# A minibinder for an AlpA family transcriptional regulator

The binder covers a helical face of an AlpA family transcriptional regulator from Rhodobacterales, along with the loops beside it. Proline, tyrosine and alanine side chains make the middle of this surface fairly nonpolar, while arginines, lysines and glutamates surround it.

Target sequence: MTALTNSTAIPAEPPKFSPAALVPNALLRTPDVCAVTGMARPTLYEAMAKGIFPRPIKLGEKSSAWGAAEVNMWCAYRLAGKTEDQLKTLVIELTEARKHCA

Starting binder, 81 residues: QKYEFNLSPKILRKIKNRVKREYRRLIRNGITDSEEIREIFRGIADEVAEELSELYPDLDEDDINDIYLFFMEVLIDLINQ

Predicted starting complex, target first:
Amino acid sequence: MTALTNSTAIPAEPPKFSPAALVPNALLRTPDVCAVTGMARPTLYEAMAKGIFPRPIKLGEKSSAWGAAEVNMWCAYRLAGKTEDQLKTLVIELTEARKHCA
Amino acid sequence: QKYEFNLSPKILRKIKNRVKREYRRLIRNGITDSEEIREIFRGIADEVAEELSELYPDLDEDDINDIYLFFMEVLIDLINQ
Repeated sequence: MTALTNSTAIPAEPPKFSPAALVPNALLRTPDVCAVTGMARPTLYEAMAKGIFPRPIKLGEKSSAWGAAEVNMWCAYRLAGKTEDQLKTLVIELTEARKHCA
Repeated sequence: QKYEFNLSPKILRKIKNRVKREYRRLIRNGITDSEEIREIFRGIADEVAEELSELYPDLDEDDINDIYLFFMEVLIDLINQ
């Protein structure tokens, strides 16, 4: 078990695990990202529009996903109390790293 | 850089018009704090997604995700001018 649940998660029931989030190169869909980050769906998309959460990659013409490692790094920044400016910088770095993945 | 939305122009126009009308209404009623506006619009985003899902039953989950994203981009552009 890992501590992939974001500290901002709402715990009415035990947080639902997303086992895919435990695999570093897994591709996460919106429900998994919401579960891991603790963000509601509108909050997640607001964060993307503000530039403080990375945009998804396309899995074809339409389907979108995020890398589990990117989401986990974002969660680590939130746990560390990083500012929005630091999150914007992280988003730029994560997006750029996609081009050089080896 | 702008994310490419795979939504019909008619749907994009409906979203933009709704966001602009709601934003203007809040400003006119004296609600100008950006955090308050964003919180109200998180609720409106859920309403719009539900309304569009009912109006266009062929929209799938990826389309709904694009609705949320475009909605929030229009809102953030208005807030930031």

All structures and effects on binding described here come from computation rather than measurement.

The binder's third helix lies across target R41, P42, Y45 and A49. Its second helix reaches target P42 and E46, and its loops meet the stretch from target P56 to S64. Each variant is built on and compared with the working design, the best so far, which at first is the starting binder.

## The helical face around target Y45

M72→V shortens a binder methionine that rests against target P42, Y45 and E46. Predicted affinity is much lower, and the model finds no reliable binding arrangement. Valine probably cannot span the same surface, and its branching near the backbone is less suited to a helix.

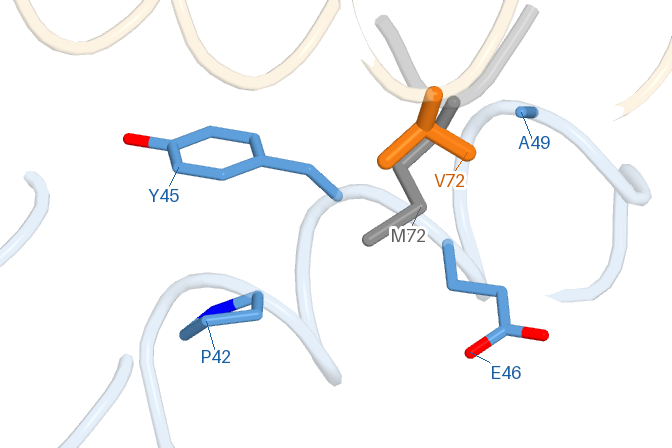
M72→V beside target P42, Y45, E46 and A49, with the old side chain in gray, the new one in orange and target residues in blue. Only one of the repeated predictions is pictured each time, with dashes for its possible hydrogen bonds; only those that persist from model to model count as bonds in the text.

L69→M/I76→V changes two nonpolar residues of the third helix: L69 touches target Y45, and I76 touches target A49 and K50. The pair is predicted to strengthen binding and becomes the working design. M69 extends across target Y45, M48 and A49, while V76 keeps only A49. Binder N6 gains contacts with target E61 and K62, and binder R38 with target K50. Meanwhile, binder Y3 loses its hydrogen bond to target K58, and binder I64 and E73 ease away from target R41 and A49, respectively. The helix may sit more comfortably, but this variant alone cannot show which mutation matters.

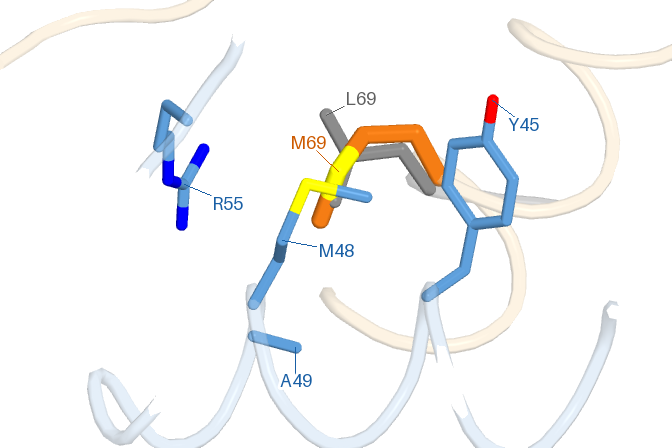
L69→M with target Y45, M48, A49 and R55.

## The loop around target K62 and its neighbors

D60→S/D62→E alters an acidic cluster on the binder. D60 forms a salt bridge with target K62, while D62 pairs with target R29, lies against K62 and hydrogen-bonds to S63. This combination is predicted to weaken binding sharply, leaving no dependable model of the complex. Lost charge, added length or both could be responsible.

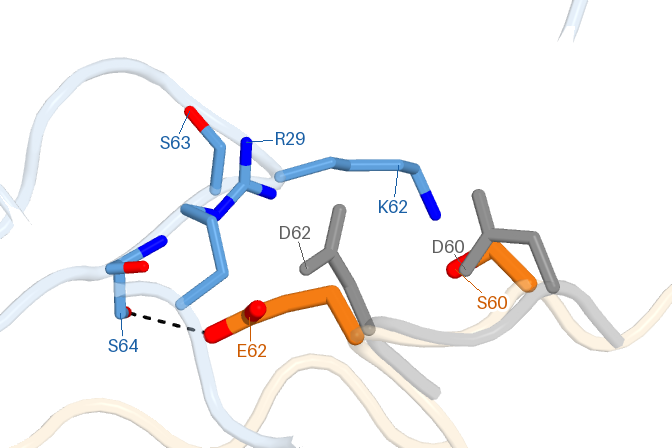
D60→S/D62→E with target R29, K62, S63 and S64.

In E4→M/D63→E, binder E4 only grazes target K58, and binder D63 makes a salt bridge with target K62. Predicted affinity falls far below that of the working design, and the binder's placement becomes uncertain. Glutamate keeps the charge at position 63 but may put it in the wrong spot; the methionine, which removes a charge near a target lysine, could also contribute.

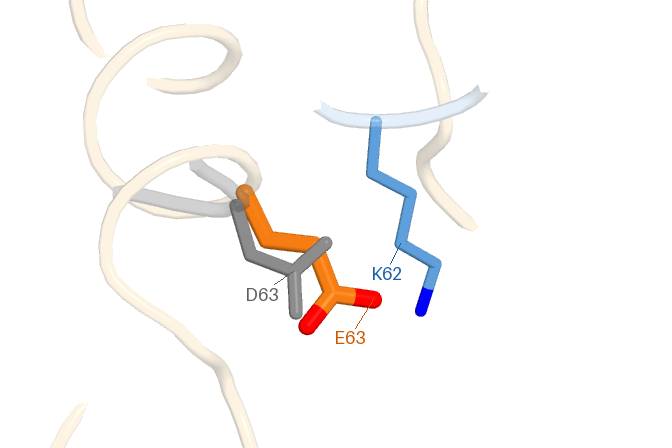
D63→E beside target K62.

D62→R/M72→K puts positive charges in place of the binder aspartate at target R29, K62 and S63 and the methionine on target P42, Y45 and E46. The variant is predicted to weaken binding greatly, and no convincing complex emerges. Arginine would face like charges, and lysine would bring a charge onto a largely nonpolar patch, though their effects cannot be separated.

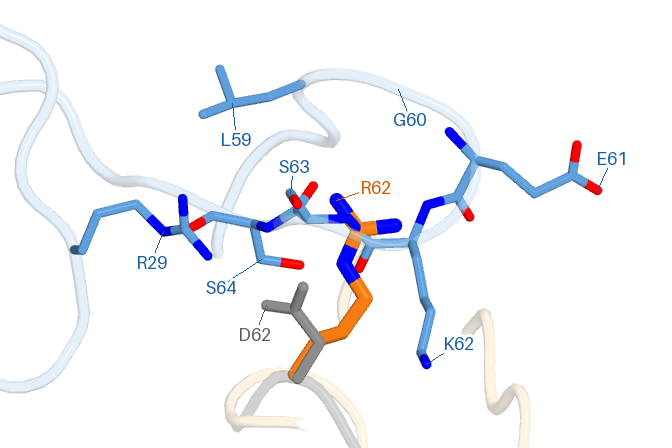
D62→R superimposed on the working design, near target R29 and the loop from L59 to S64.

D60→P replaces only the binder loop aspartate that pairs with target K62. Predicted affinity is much lower. Proline still touches the lysine but cannot form a salt bridge, and binder D62 loses its hydrogen bond to target S63. Since serine at position 60 also appears in a weaker variant, the missing charge is a plausible shared cause, with proline perhaps distorting the loop too.

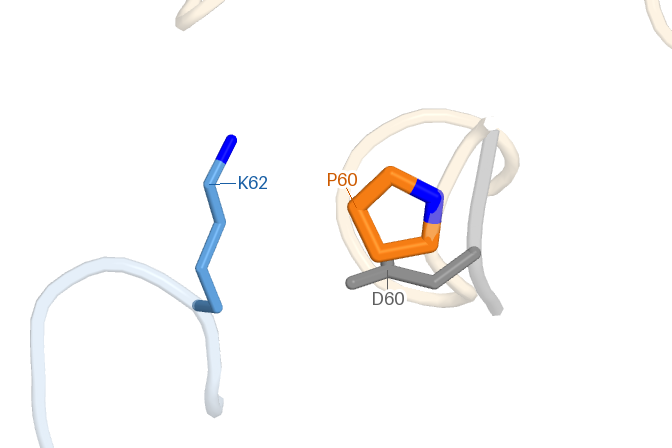
D60→P beside target K62.

## The flanks at target P56, P42 and R41

Y3→F/D46→G removes the hydroxyl from binder Y3, which leans on target P56, and the side chain from binder D46, which touches target P42. Together they are predicted to weaken binding markedly, and the model cannot place the binder with confidence. Glycine may loosen the second helix, but a role for the tyrosine hydroxyl cannot be excluded.

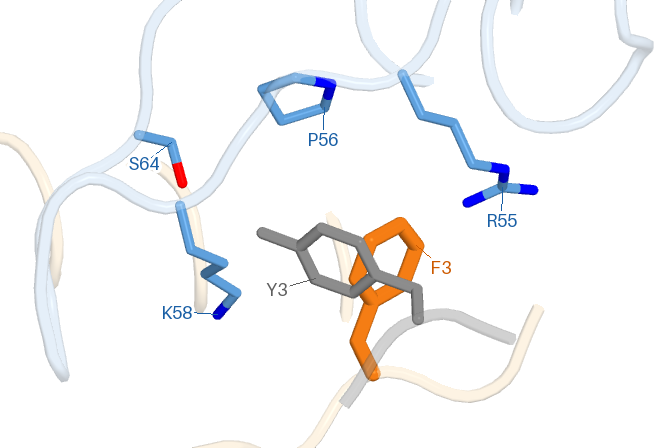
Y3→F with target R55, P56, K58 and S64.

I64→A trims a third-helix residue that now just brushes target R41. Predicted affinity drops steeply, with no well-defined bound structure. So slight a contact does not explain the result. Isoleucine may instead support the binder's own fold.

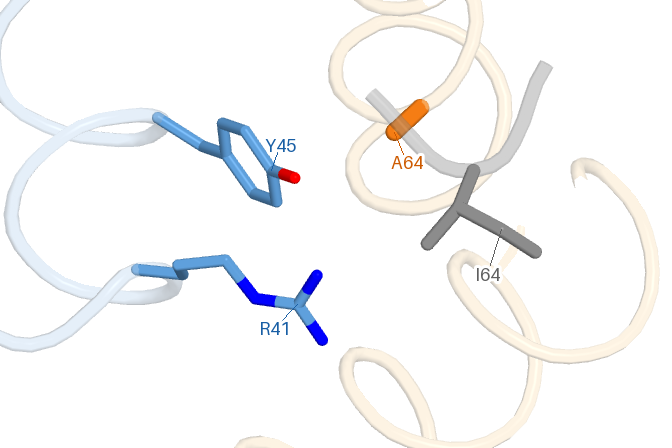
I64→A with target R41 and Y45.

R42→K/D62→E preserves both charges. Binder R42 lies against target P42 and T43 and pairs with E46; binder D62 engages target R29, K62 and S63. Predicted affinity is lower. Binder K42 keeps the arginine's contacts, and E62 still pairs with target R29, but its hydrogen bond moves from target S63 to S64. Binder Y3 and N6 also lose their hold on target P56 and K62, respectively. The longer acid may displace this edge of the interface, although it is never tested alone.

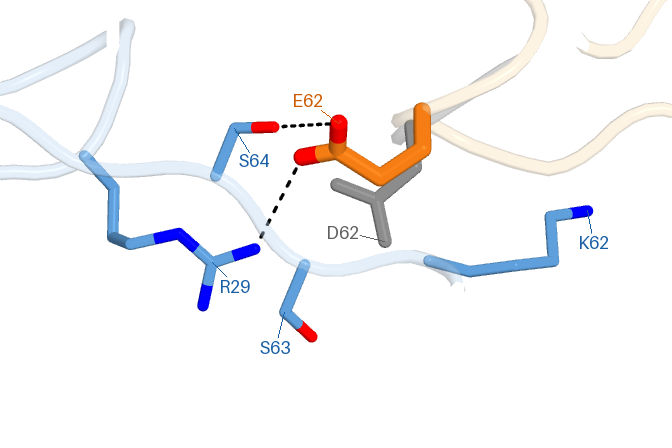
D62→E with target R29, K62, S63 and S64.

## The third helix from target T30 to E46

M72→W places a bulky ring system where the binder methionine meets target P42, Y45 and E46. It is predicted to weaken binding severely, and no trustworthy arrangement is found. With valine also disfavored, the site seems to need a particular shape as well as nonpolar character: a long, slim, flexible side chain.

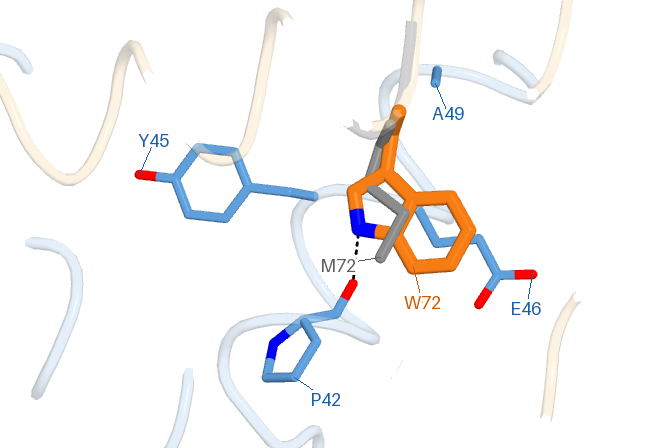
M72→W with target P42, Y45, E46 and A49.

E61→Y/N65→L exchanges two polar binder residues for more hydrophobic ones. Binder E61 forms a salt bridge with target R41, and N65 nestles against target T30 and Y45, hydrogen-bonding to both. Predicted affinity is far lower, and the complex is poorly defined. Tyrosine cannot supply the charge, nor leucine the hydrogen bonds, so either loss may matter.

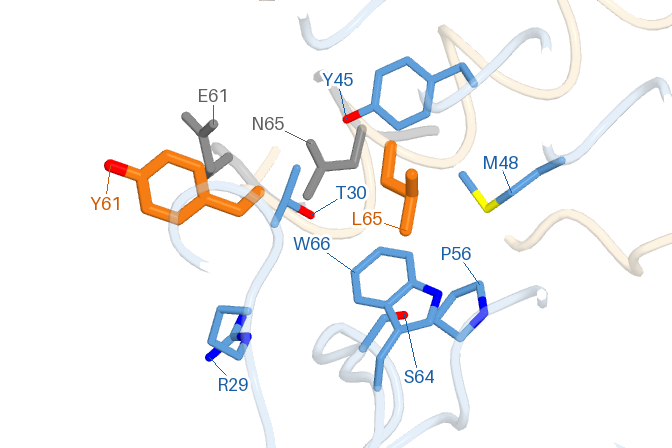
E61→Y/N65→L with target R29, T30, Y45, M48, P56, S64 and W66.

I64→N/N65→S changes the binder isoleucine at the fringe of target R41 and the asparagine bonded to target T30 and Y45. The result is a much lower predicted affinity. The binder shifts, with S65 resting on target Y45 without the former hydrogen bonds and N64 only skimming it. Binder D46 and E50 gain salt bridges to target R41, and binder R42 a hydrogen bond to target T43, but binder Y3, N6 and R38 lose packing contacts. The new polar pairs apparently do not make up for the original fit.

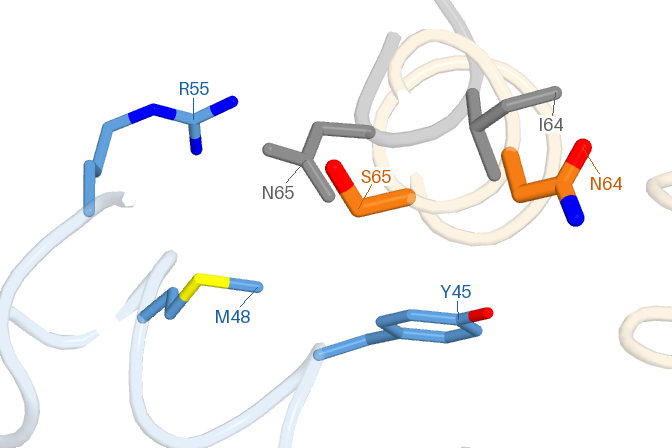
I64→N/N65→S with the two binders superimposed, near target Y45, M48 and R55.

Y68→E swaps the binder ring lying across target R41, P42 and Y45 for an acid. This is predicted to weaken binding greatly, and the binder finds no consistent seat. Glutamate could in principle pair with target R41, but it probably cannot replace the broad surface that tyrosine presents.

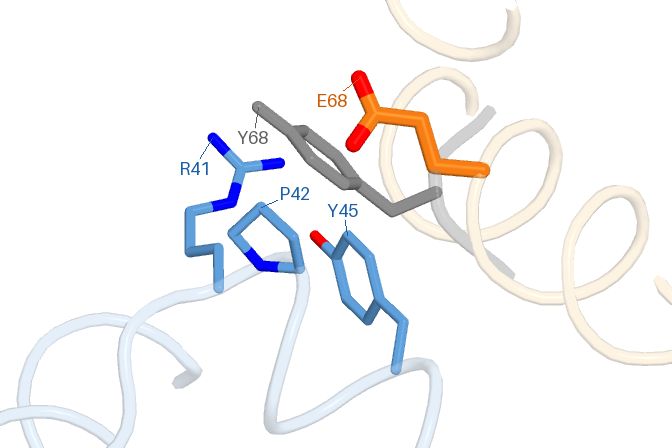
Y68→E with target R41, P42 and Y45.

N65→F puts an aromatic ring in place of the binder amide that hydrogen-bonds to target T30 and Y45. Predicted affinity is again much lower. The binder adopts a different orientation, with F65 against target Y45, M48 and R55. Taken with the leucine and serine variants, this suggests that asparagine's reach and hydrogen bonding help set the position of the helix.

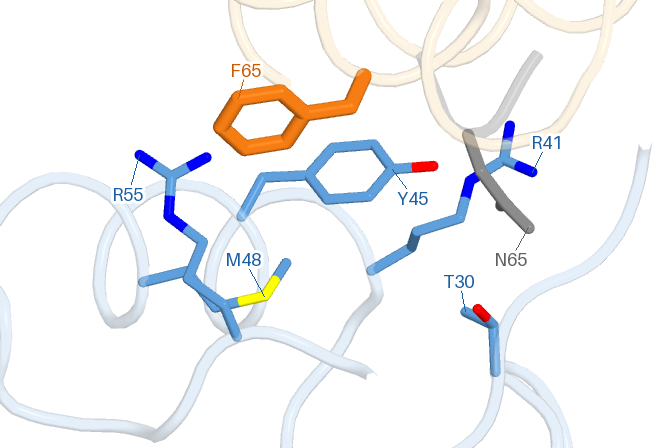
N65→F with target T30, R41, Y45, M48 and R55.

E61→Q/Y68→Q neutralizes the binder glutamate paired with target R41 and replaces the tyrosine covering target R41, P42 and Y45. The pair is predicted to weaken binding substantially, with no reliable complex. Losing the ring may be enough, as the glutamate variant at position 68 suggests, so the value of the salt bridge remains unresolved.

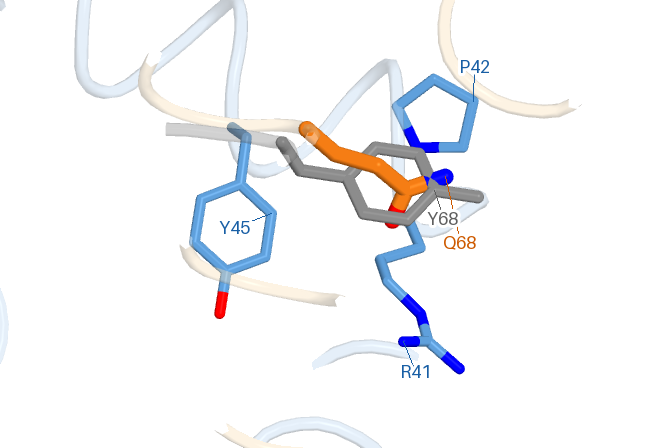
Y68→Q superimposed on the working design, with target R41, P42 and Y45.

## Around target Y45, M48 and the nearby loop

Y68→F/M69→F modifies binder Y68, on target R41, P42 and Y45, and binder M69, on target Y45, M48 and A49. Predicted affinity is far lower, and the binding arrangement is uncertain. A ring survives at position 68, so the missing hydroxyl or crowding from the second phenylalanine may be the cause.

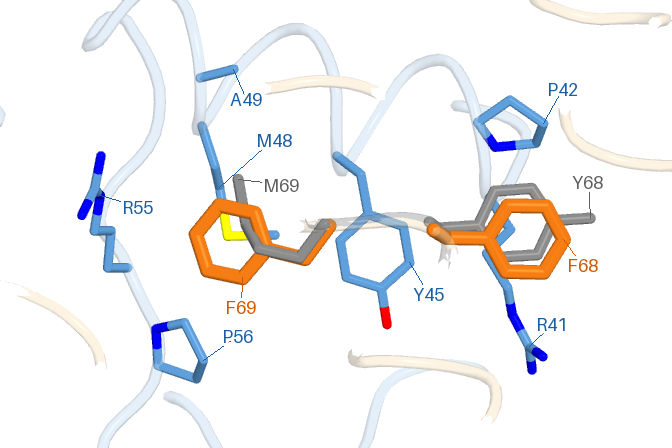
Y68→F/M69→F with target R41, P42, Y45, M48, A49, R55 and P56.

M69→L restores the starting residue where the binder methionine spans target Y45, M48 and A49. Predicted affinity is essentially unchanged, and the working design keeps methionine. Leucine touches only target Y45, so the wider coverage appears to add little. Because this variant differs from the start only by I76→V, the valine probably accounts for most of the earlier gain.

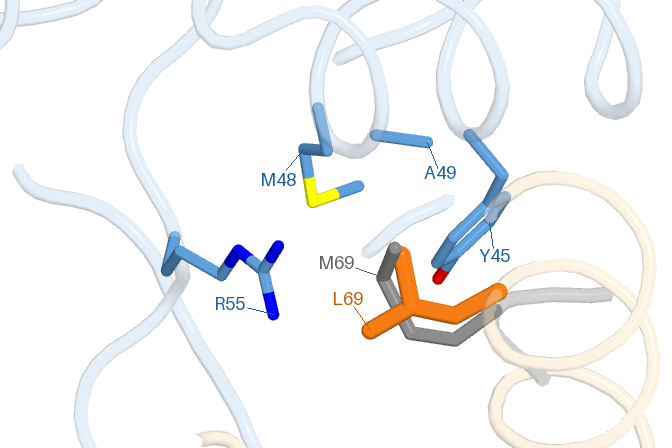
M69→L with target Y45, M48, A49 and R55.

D66→E lengthens a third-helix acid that has no consistent contact with the target. Predicted affinity is higher, and the mutation joins the working design. Binder E66 makes only glancing contact with target E61 and K62. Binder E4 gains a backbone hydrogen bond to target K58 and binder D63 settles against target K62, while binder Y3 leaves target P56. The benefit may be indirect, through glutamate's greater preference for helices or a closer fit along the target loop.

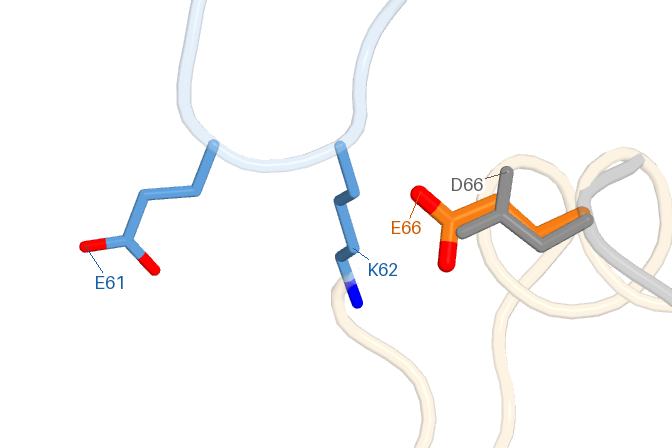
D66→E with target E61 and K62.

## What the target wants from a binder

The best design carries D66→E/L69→M/I76→V. Its predicted affinity is much higher than that of the starting binder, and its interface is modelled with confidence.

Final sequence: QKYEFNLSPKILRKIKNRVKREYRRLIRNGITDSEEIREIFRGIADEVAEELSELYPDLDEDDINEIYMFFMEVLVDLINQ

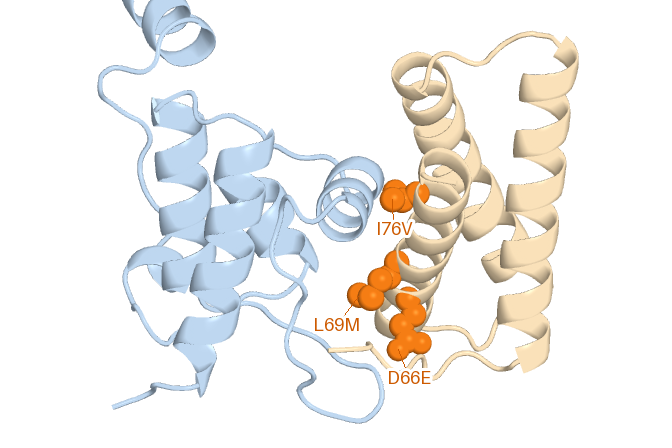
The whole final complex, with the target in pale blue, the binder in pale orange and side chains that differ from the start as orange spheres.

The predictions favor a third helix closely fitted to target P42 and Y45, with tyrosine at binder position 68, a flexible methionine at 72 and asparagine at 65 to hydrogen-bond near target T30 and R41. Binder position 69 accepts leucine or methionine, and a compact valine at 76 suits target A49. Binder I64 is worth keeping despite making little contact, and glutamate is preferred to aspartate at 66.

Around this center, the favored design complements the target's charges. Binder D60 and D63 pair with target K62, binder D62 with target R29, binder E61 with target R41 and binder E73 with target R55, while binder R38 and R42 meet target E46. Support is clearest for D60; the other charges are either changed only in combination or left untested.

The predictions argue against shrinking or enlarging binder M72, replacing the ring of Y68 with a polar chain, putting hydrophobic residues at 65, or trimming I64. They also counsel caution with the aspartates facing the target's K62 loop, since every variant that removes or lengthens one has lower predicted affinity.